Recognition of the ribosomal silencing factor RsfS by an antibody Fv

The antibody fragment in this study covers a surface of RsfS, a ribosomal silencing factor from Bacillota, where strands, helices and loops meet. The strands present aromatic and aliphatic side chains, the neighbouring helices and loops extend this nonpolar patch, and acidic and basic residues lie alongside it.

Target sequence: METKELTQKICEILDFKKAEDITVMDVAELTVIAENFVVATGLNTQHVNSLAENLEDELAKIGVEPIRTEGMREGRWAVLDYGSVIVHIFNDETRLLYSLDKLWGRADNVTKFGRE

Starting binder: VH: QITLKESGPTLVKPTQTLTLTCTVSGFTRYWDFDHWIRQPPGKALEWLGVIAQEGQTDYNAAFMSRLTITKDNSKNQVVLTMNNMDPVDTATYYCARTTFEIFALEYWGQGTLVTVSS VL: DIQMTQSPSSLSASVGDRVTITCKASQDIRIALAWYQQKPGKAPKLLIYDASKRATGVPDRFSGSGYGTDFTFTISSLQPEDIATYFCQQDLQIPLTFGQGTKLEIK

Structure prediction before any mutation:
């Protein structure tokens, strides 16, 4: 699946499950580990875990499996590595501290999902 | 087991550039973050900046004009460079690590005192 | 920047006493607060994170509580080895900021 198609599908799943502040970062020229980051916020520990599990389950239905997952049970920061796209699901506090938006963000590489 | 150790000069003259190296041994997770923090004698700790494992950085605005943090992953080193040192920059300098699970400064180096004087 | 204000600045107590130190943040930091112990000539040691969670290997006599702007650190029964400076640190946002510390001495 192409990176843009996978990114769009991930964002749609997270949005349907009520993730907040869904952000796409084009990191292809900043790191070798992915082409895009998708960053989203869960409302609480349980919602972060649910978002991570639901995303994994929905993508599995179309034959898409993660290379690696981390933090799937702590509800603070879940990471789902799909190769070309790495998904980060935070609670709100953790998202603000070492903001991936600031660390990997540039003026022209960040797009908010659902804000046309 | 993770250990961090700072190394570099202990005496620097005003206007010179300070370079400190933090050597990390033990297991590193990709989403752990490394920090430089200093403690002037008798004063509170001051956070200088953070670096992600692939080299993305963020800095304390008070220092960012003269501060650079870099990584050499082949040597497991985190390097602090601070230009135009002044006697007020005399402090013990620490490297530290936040881990993915805890998100607090869980691991600290022993610190190195840097004195800035003529 | 978020300012962290500790009180008292110094404290003298006897072995077995309950010791309480407070920390106030200049804005709401929810539970994004850690407590550290620093002995003379040593690096800080993490005791408490997320306002109330003990780090690995930290004795039960150390505890923390609070939410928002007002936080409390307690040693339930002071031991001789607890002589140190204690300080809080917020980790809601960068720059990370630290309290000035409370120097604890044994009578």
């Amino acid at each position: 699946m192409e990176t843009k198609e996978l990114t769009q599908k991930i964002c749609e799943i997270l949005d349907f499950k009520k993730a907040e502040d869904i952000t796409v970062m084009d990191v292809a020229e900043l790191t070798v580990i992915a082409e895009n980051f998708v960053v989203a916020t869960g409302l609480n520990t349980q919602h972060v875990n649910s978002l991570a599990e639901n995303l994994e389950d929905e993508l599995a239905k179309i034959g898409v499996e993660p290379i690696r997952t981390e933090g799937m049970r702590e509800g603070r920061w879940a990471v789902l590595d799909y190769g070309s796209v790495i998904v980060h699901i935070f609670n709100d506090e953790t998202r603000l501290l070492y903001s991936l938006d600031k660390l990997w963000g540039r003026a022209d590489n960040v797009t908010k999902f659902g804000r046309e | 087991q993770i250990t961090l150790k700072e190394s570099g000069p202990t005496l620097v003259k005003p206007t010179q550039t300070l370079t400190l190296t933090c050597t990390v041994s033990g297991f590193t997770r990709y989403w752990d973050f490394d920090h430089w923090i200093r403690q002037p004698p008798g004063k509170a700790l001051e956070w200088l900046g953070v670096i992600a494992q692939e080299g993305q950085t963020d800095y304390n605005a008070a220092f960012m004009s003269r501060l650079t943090i870099t990584k050499d992953n082949s040597k497991n080193q985190v390097v602090l460079t601070m230009n135009n040192m002044d006697p007020v920059d005399t402090a013990t300098y620490y490297c530290a690590r936040t881990t993915f699970e805890i998100f607090a400064l869980e691991y600290w180096g022993q610190g190195t005192l840097v004195t800035v004087s003529s | 920047d978020i300012q962290m204000t500790q009180s008292p600045s110094s404290l003298s107590a006897s072995v077995g006493d309950r010791v309480t130190i407070t920390c106030k943040a200049s804005q709401d930091i929810r539970i994004a607060l850690a407590w550290y112990q620093q002995k003379p000539g040593k690096a800080p040691k993490l005791l408490i994170y997320d306002a109330s969670k003990r780090a690995t290997g930290v004795p039960d006599r150390f505890s923390g509580s609070g939410y928002g702007t007002d936080f409390t650190f307690t040693i339930s029964s002071l031991q001789p080895e607890d002589i140190a400076t204690y300080f809080c640190q917020q980790d809601l946002q960068i720059p990370l900021t630290f309290g000035q510390g409370t120097k604890l001495e044994i009578k």

Nothing here has been measured: the structures and the effects on binding are all computed predictions. Binder residues carry HC or LC for the heavy or light chain, and residues without a prefix belong to the target. Numbering runs sequentially along each chain and follows no antibody scheme. Each candidate is made from, and compared with, the best design so far, called the parent.

Adding LC R30K + LC D91N to the starting binder should weaken binding. In the parent, LC R30 in CDR-L1 forms salt bridges with the target's helical residues D92 and E93, while LC D91 in CDR-L3 only grazes L97. Lysine keeps the charge but is generally less able than arginine to span neighbouring carboxylates. The candidate cannot be placed reliably on the target, however, so its contacts are unknown, and this pair alone does not show which mutation is responsible.

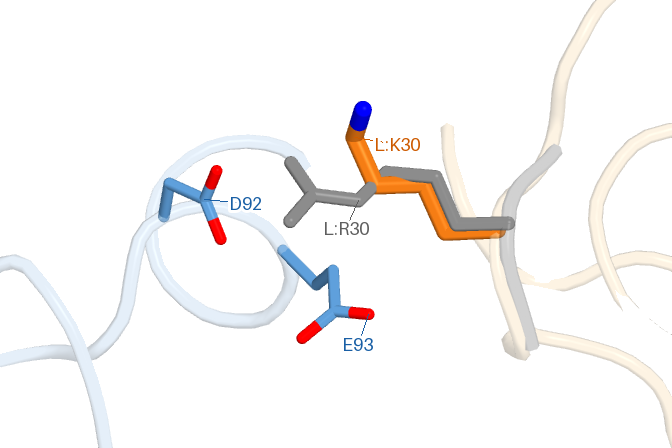
LC R30K is overlaid on the parent's pose near target D92 and E93, with the old side chain gray, the new one orange and the target's residues blue. Here and below, any dashes link polar atoms that lie close in one sampled model; a bond that most other predictions lack is treated as absent in the text.

The binder bearing LC D91N alone is predicted to fall far below the parent, again without a dependable pose. The amide is about the size of the acid it replaces, and the faint contact with L97 does not explain so large an effect. The negative charge itself may be what matters.

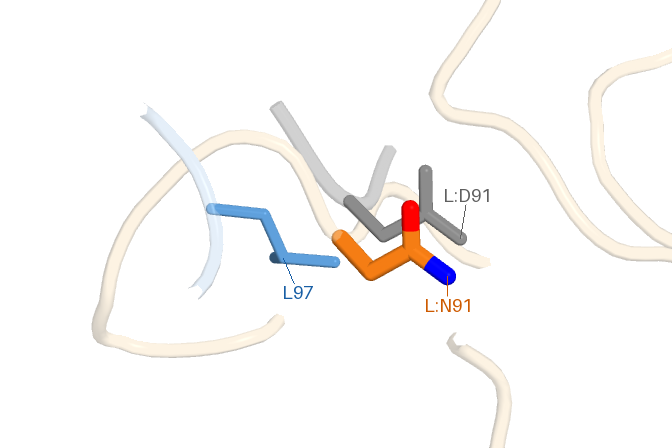
LC D91N is shown beside target L97.

For HC F33R, the computed verdict is a severely impaired binder. HC F33 in CDR-H1 rests against W77, Y98 and L103, in the nonpolar part of the site. No trustworthy structure emerges for the candidate, but a reasonable inference is that arginine pays heavily for losing its water among these side chains.

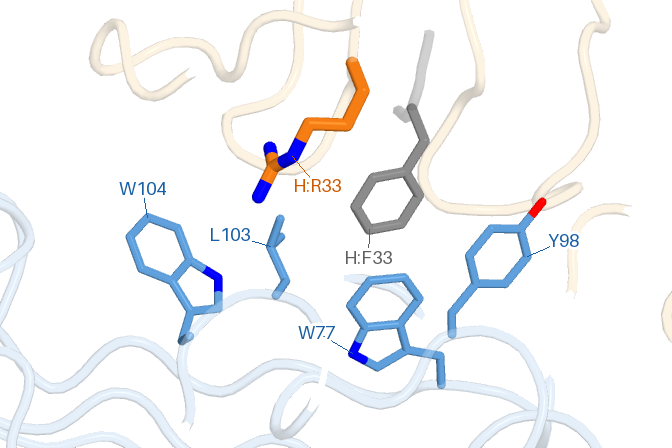
HC F33R is shown among target W77, Y98, L103 and W104.

Introducing HC E54L should make binding much weaker. The glutamate, in CDR-H2, lies against the target's loop residue T31 and hydrogen bonds to it. Leucine cannot make that bond and may offer too little in exchange, although its position is too uncertain to tell.

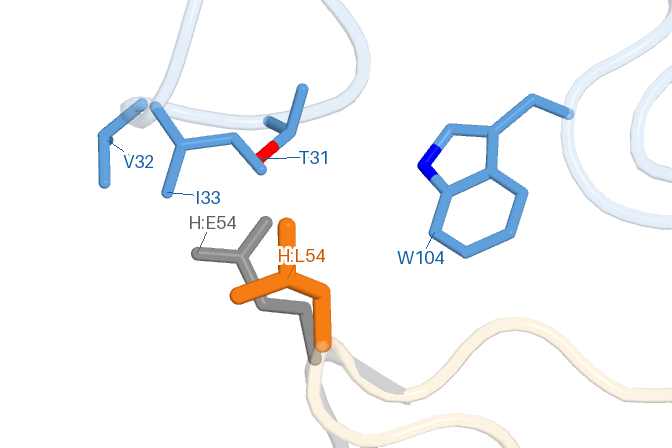
HC E54L is overlaid on the parent's pose near target T31, V32, I33 and W104.

The candidate carrying LC L92V is predicted to perform like the parent. The leucine in CDR-L3 only brushes E93, L96 and L97. Valine settles against E93 and makes a main-chain hydrogen bond with the backbone of L97, and LC A32 also meets E93, but LC R30 loses its salt bridge to that residue. The gains and the loss appear to cancel, and the starting design remains the parent.

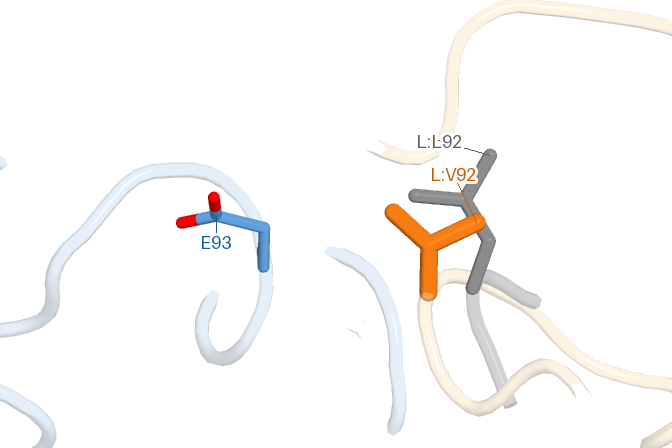
LC L92V is shown beside target E93.

For HC Y30W + LC R30K, the prediction is a greatly impaired binder. HC Y30 in CDR-H1 ordinarily leans on I33, and LC R30 pairs with D92 and E93. The larger ring may fit poorly, or lysine may serve the acidic pair less well. With no settled pose and neither mutation tested alone, the cause stays open.

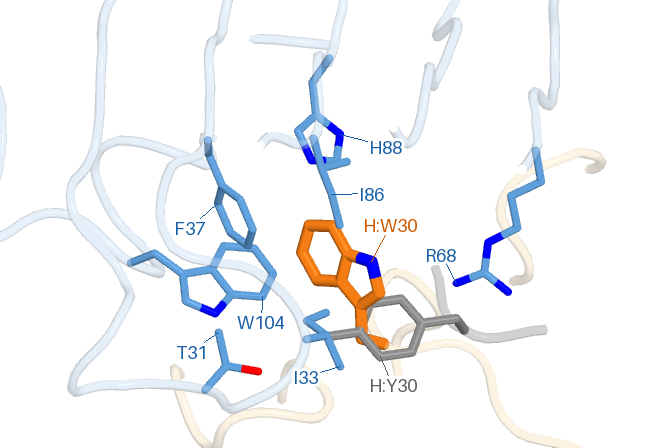
HC Y30W is shown with surrounding target residues, including T31, I33, F37 and I86.

Adding HC R29S + HC F100I should make binding much tighter. HC R29 in CDR-H1 has no lasting contact with the target, whereas serine hydrogen bonds to the strand residue E70. In CDR-H3, isoleucine keeps the phenylalanine's contacts with E70, W77 and V79 but leaves G71, whose backbone now hydrogen bonds to HC E101. Nearby, HC F33 loses touch with L103. The smaller side chains may let both loops sit more comfortably around E70, though the credit cannot be divided between them. This candidate becomes the parent.

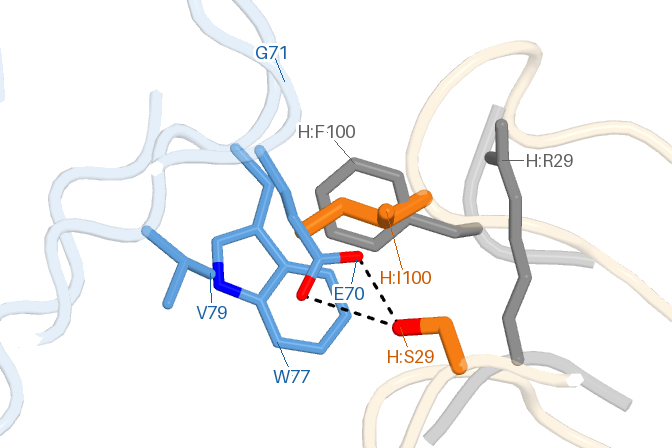
HC R29S + HC F100I are shown with target E70, G71, W77 and V79.

The binder bearing HC F103D is expected to underperform the new parent. This CDR-H3 phenylalanine touches R76, W77, T94, L97 and Y98. Aspartate keeps only R76 and Y98, adding a salt bridge to the former, and neighbouring contacts shift, with HC V50 leaving Y98 and HC I100 leaving E70. The ion pair probably does not repay the cost of putting a carboxylate in largely nonpolar surroundings.

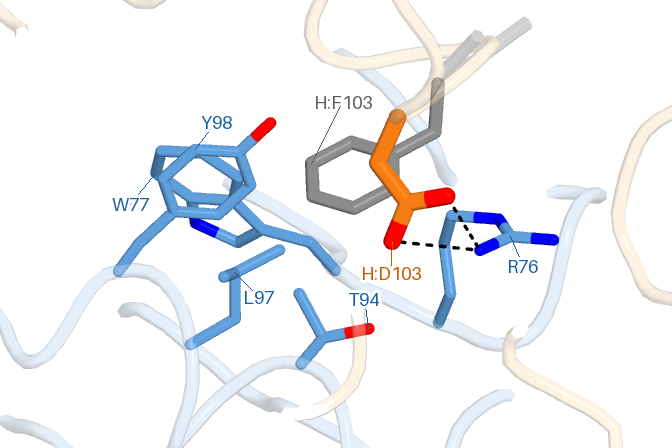
HC F103D is shown among target R76, W77, T94, L97 and Y98.

For LC A32N, the modelled verdict is an improved binder. Alanine at this CDR-L1 position makes no persistent contact, while asparagine hydrogen bonds to both R76 and E93. An amide can accept a bond from arginine and donate one to glutamate, which plausibly suits it to a place between opposite charges. The mutation is carried forward.

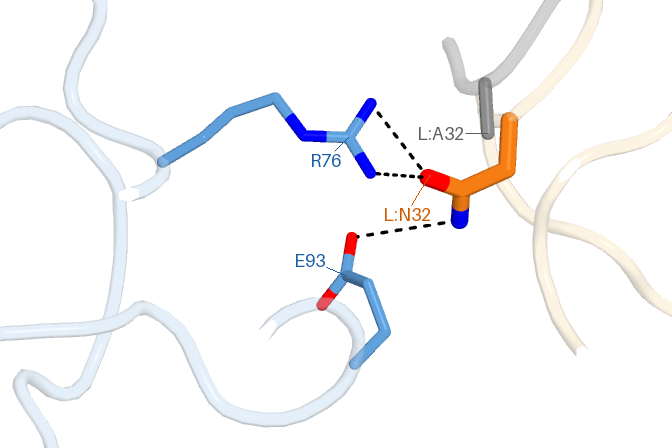
LC A32N is shown with target R76 and E93.

Putting HC W31L into this parent should weaken binding. The CDR-H1 tryptophan spreads over I33 and the strand residues F37, W77, V79, I86 and H88, of which leucine reaches only W77 and V79. HC Y30 picks up I86 but loses its hydrogen bond to T31, and the bond from HC S29 to E70 also goes. The patch seems to need a broad side chain as well as a nonpolar one.

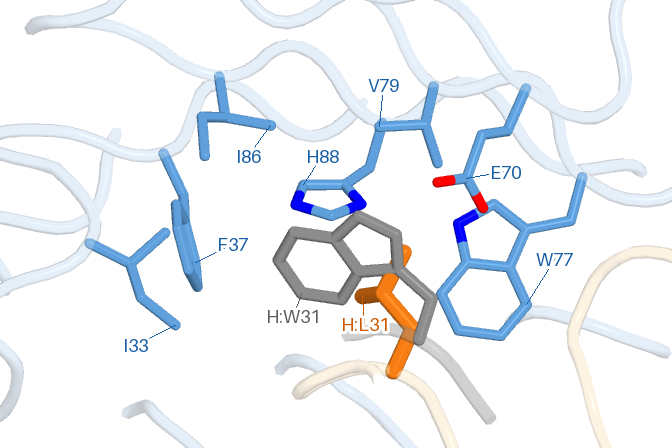
HC W31L is shown with target residues including I33, F37, W77, V79, I86 and H88.

The binder bearing HC I100L is predicted to match the parent. Leucine meets E70, W77 and V79 just as isoleucine does, suggesting that the position of the branch matters little for a side chain of this size. Isoleucine is retained.

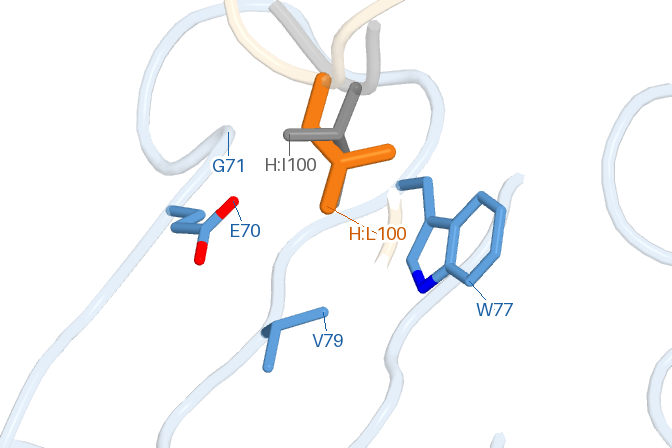
HC I100L is shown with target E70, G71, W77 and V79.

For HC S29Y + HC D58Y, the computed result is an impaired binder. HC Y29 lies against E70 without the serine's hydrogen bond. In CDR-H2, HC Y58 gives up the aspartate's salt bridge with K102, instead touching Y98 and L103 and hydrogen bonding to the backbone of Y98 and S99. The bond from HC Y30 to T31 and the packing of HC H35 against Y98 also disappear. The new contacts appear to be worth less than those they displace, but either mutation could be the cause.

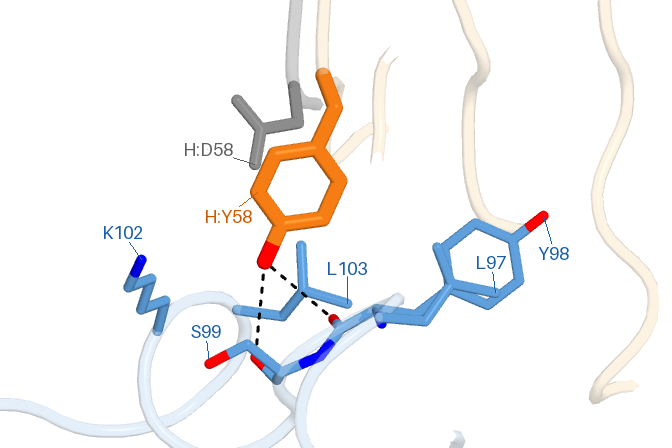
HC D58Y is shown near target L97, Y98, S99, K102 and L103.

Adding HC F103P + LC I94L should leave binding about the same. Proline keeps only R76 from the phenylalanine's wide footprint, and in CDR-L3, LC L94 touches L97 where the isoleucine touched Y98. Elsewhere, HC V50 leaves Y98, HC E54 shifts from W104 to T31, and LC D50 no longer sits close to the like charge of E74. That relief, or the new cover for L97, may offset the lost packing. The ring of HC F103 thus seems dispensable in this combination, but the parent is unchanged.

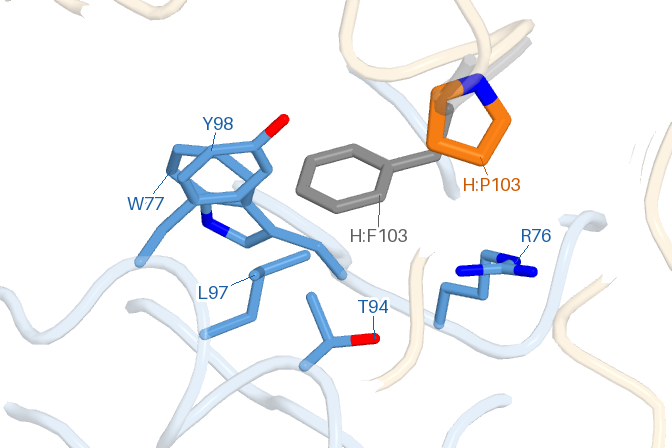
HC F103P is shown among target R76, W77, T94, L97 and Y98.

The candidate carrying HC I100G is predicted to do far worse than the parent. Glycine loses V79 and only skims E70, G71 and W77, and HC E101 loses its bond to the G71 backbone. New light-chain contacts with E74 and R76 do not make up the difference. Removing the side chain probably leaves a gap over the strands and makes CDR-H3 more flexible.

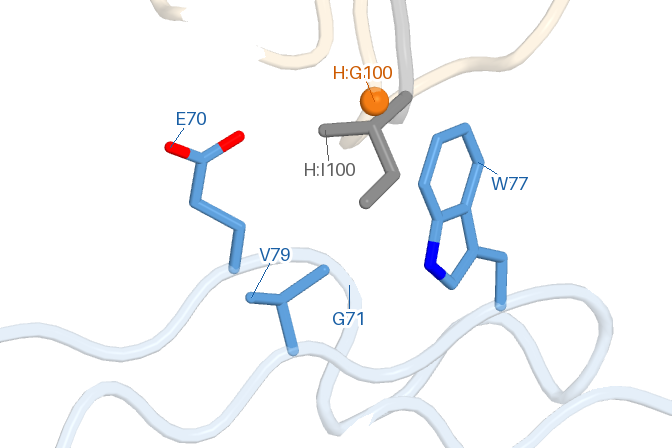
HC I100G is shown with target E70, G71, W77 and V79.

For HC E54F, the predicted verdict is a better binder. In the current parent the glutamate rests against W104, and phenylalanine keeps that contact while extending to I33. HC W31 gains a hydrogen bond to E70, and HC Y30 loses its bond to T31. Since leucine fares so badly here, nonpolar character alone is an unlikely explanation. A flat ring may span I33 and W104 as leucine cannot, although the two mutations are made in different parents. This one is kept.

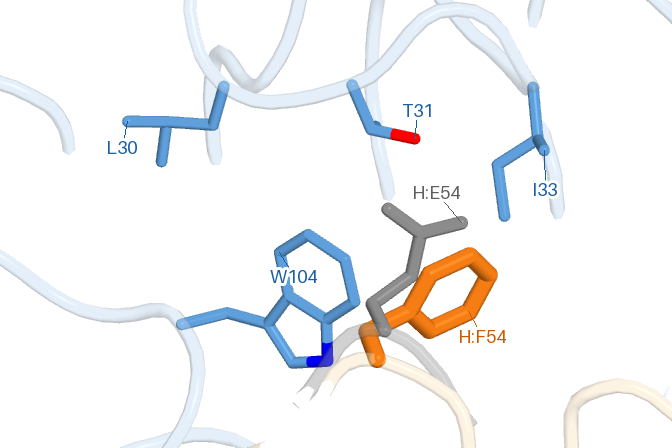
HC E54F is shown near target L30, T31, I33 and W104.

Adding HC Q56Y + HC E101Y should make binding much weaker. HC Q56 in CDR-H2 touches L103, and tyrosine adds contacts with Y98 and K102, including a hydrogen bond to the latter. HC Y101 lies against E70 and G71 but lacks the glutamate's bond to the G71 backbone. Hydrogen bonds from HC W31 to E70 and from LC Y49 to E74 are also lost, as is the packing of LC N32 against E93. The added bulk may disturb the fit across the interface, though neither mutation can be singled out.

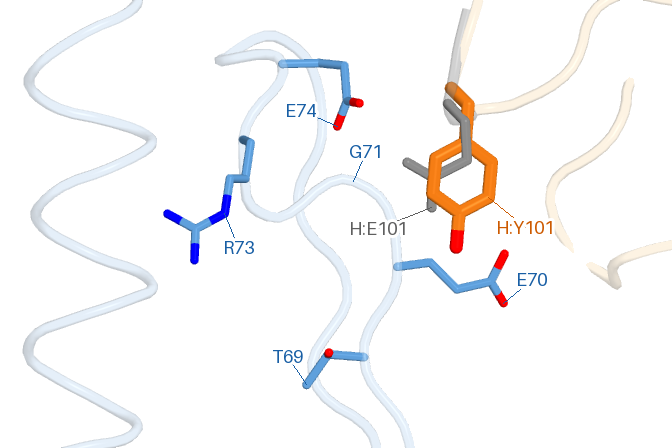
HC E101Y is shown near target T69, E70, G71, R73 and E74.

The best design of the series carries HC R29S + HC E54F + HC F100I + LC A32N. It is predicted to bind far better than the starting design, and its interface is modelled with confidence.

Final binder: VH: QITLKESGPTLVKPTQTLTLTCTVSGFTSYWDFDHWIRQPPGKALEWLGVIAQFGQTDYNAAFMSRLTITKDNSKNQVVLTMNNMDPVDTATYYCARTTIEIFALEYWGQGTLVTVSS VL: DIQMTQSPSSLSASVGDRVTITCKASQDIRINLAWYQQKPGKAPKLLIYDASKRATGVPDRFSGSGYGTDFTFTISSLQPEDIATYFCQQDLQIPLTFGQGTKLEIK

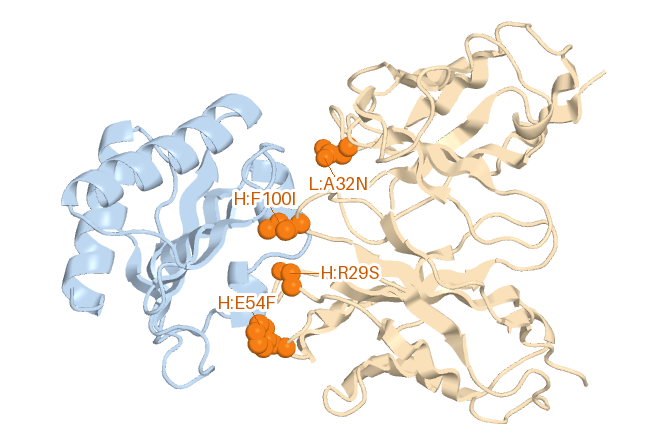
The final complex is shown with the target pale blue, the binder pale orange and the side chains that differ from the start as orange spheres.

The predictions favor a binder that covers the nonpolar patch of RsfS with its heavy chain. That means a broad tryptophan at HC 31 across the strands, phenylalanine at HC 33 against W77 and Y98, isoleucine or leucine at HC 100 over W77 and V79, and phenylalanine at HC 54 reaching I33 and W104. HC 103 appears to prefer an uncharged residue, with phenylalanine serving, and proline too when LC I94L accompanies it.

Around this core, the favored design matches the target's polar groups. HC S29 bonds to E70, HC E101 to the G71 backbone, and LC N32 to R76 and E93. Salt bridges join HC D58 to K102, LC R30 to D92 and E93, and both LC D50 and LC D91 to R76, a pairing that may explain the sensitivity of LC D91. The predictions argue against neutralizing that aspartate, placing charge at HC 33 or HC 103, shrinking HC W31, using leucine at HC 54, or stripping HC 100 to glycine. They also advise caution with large rings that gain surface contact at the expense of existing hydrogen bonds and salt bridges.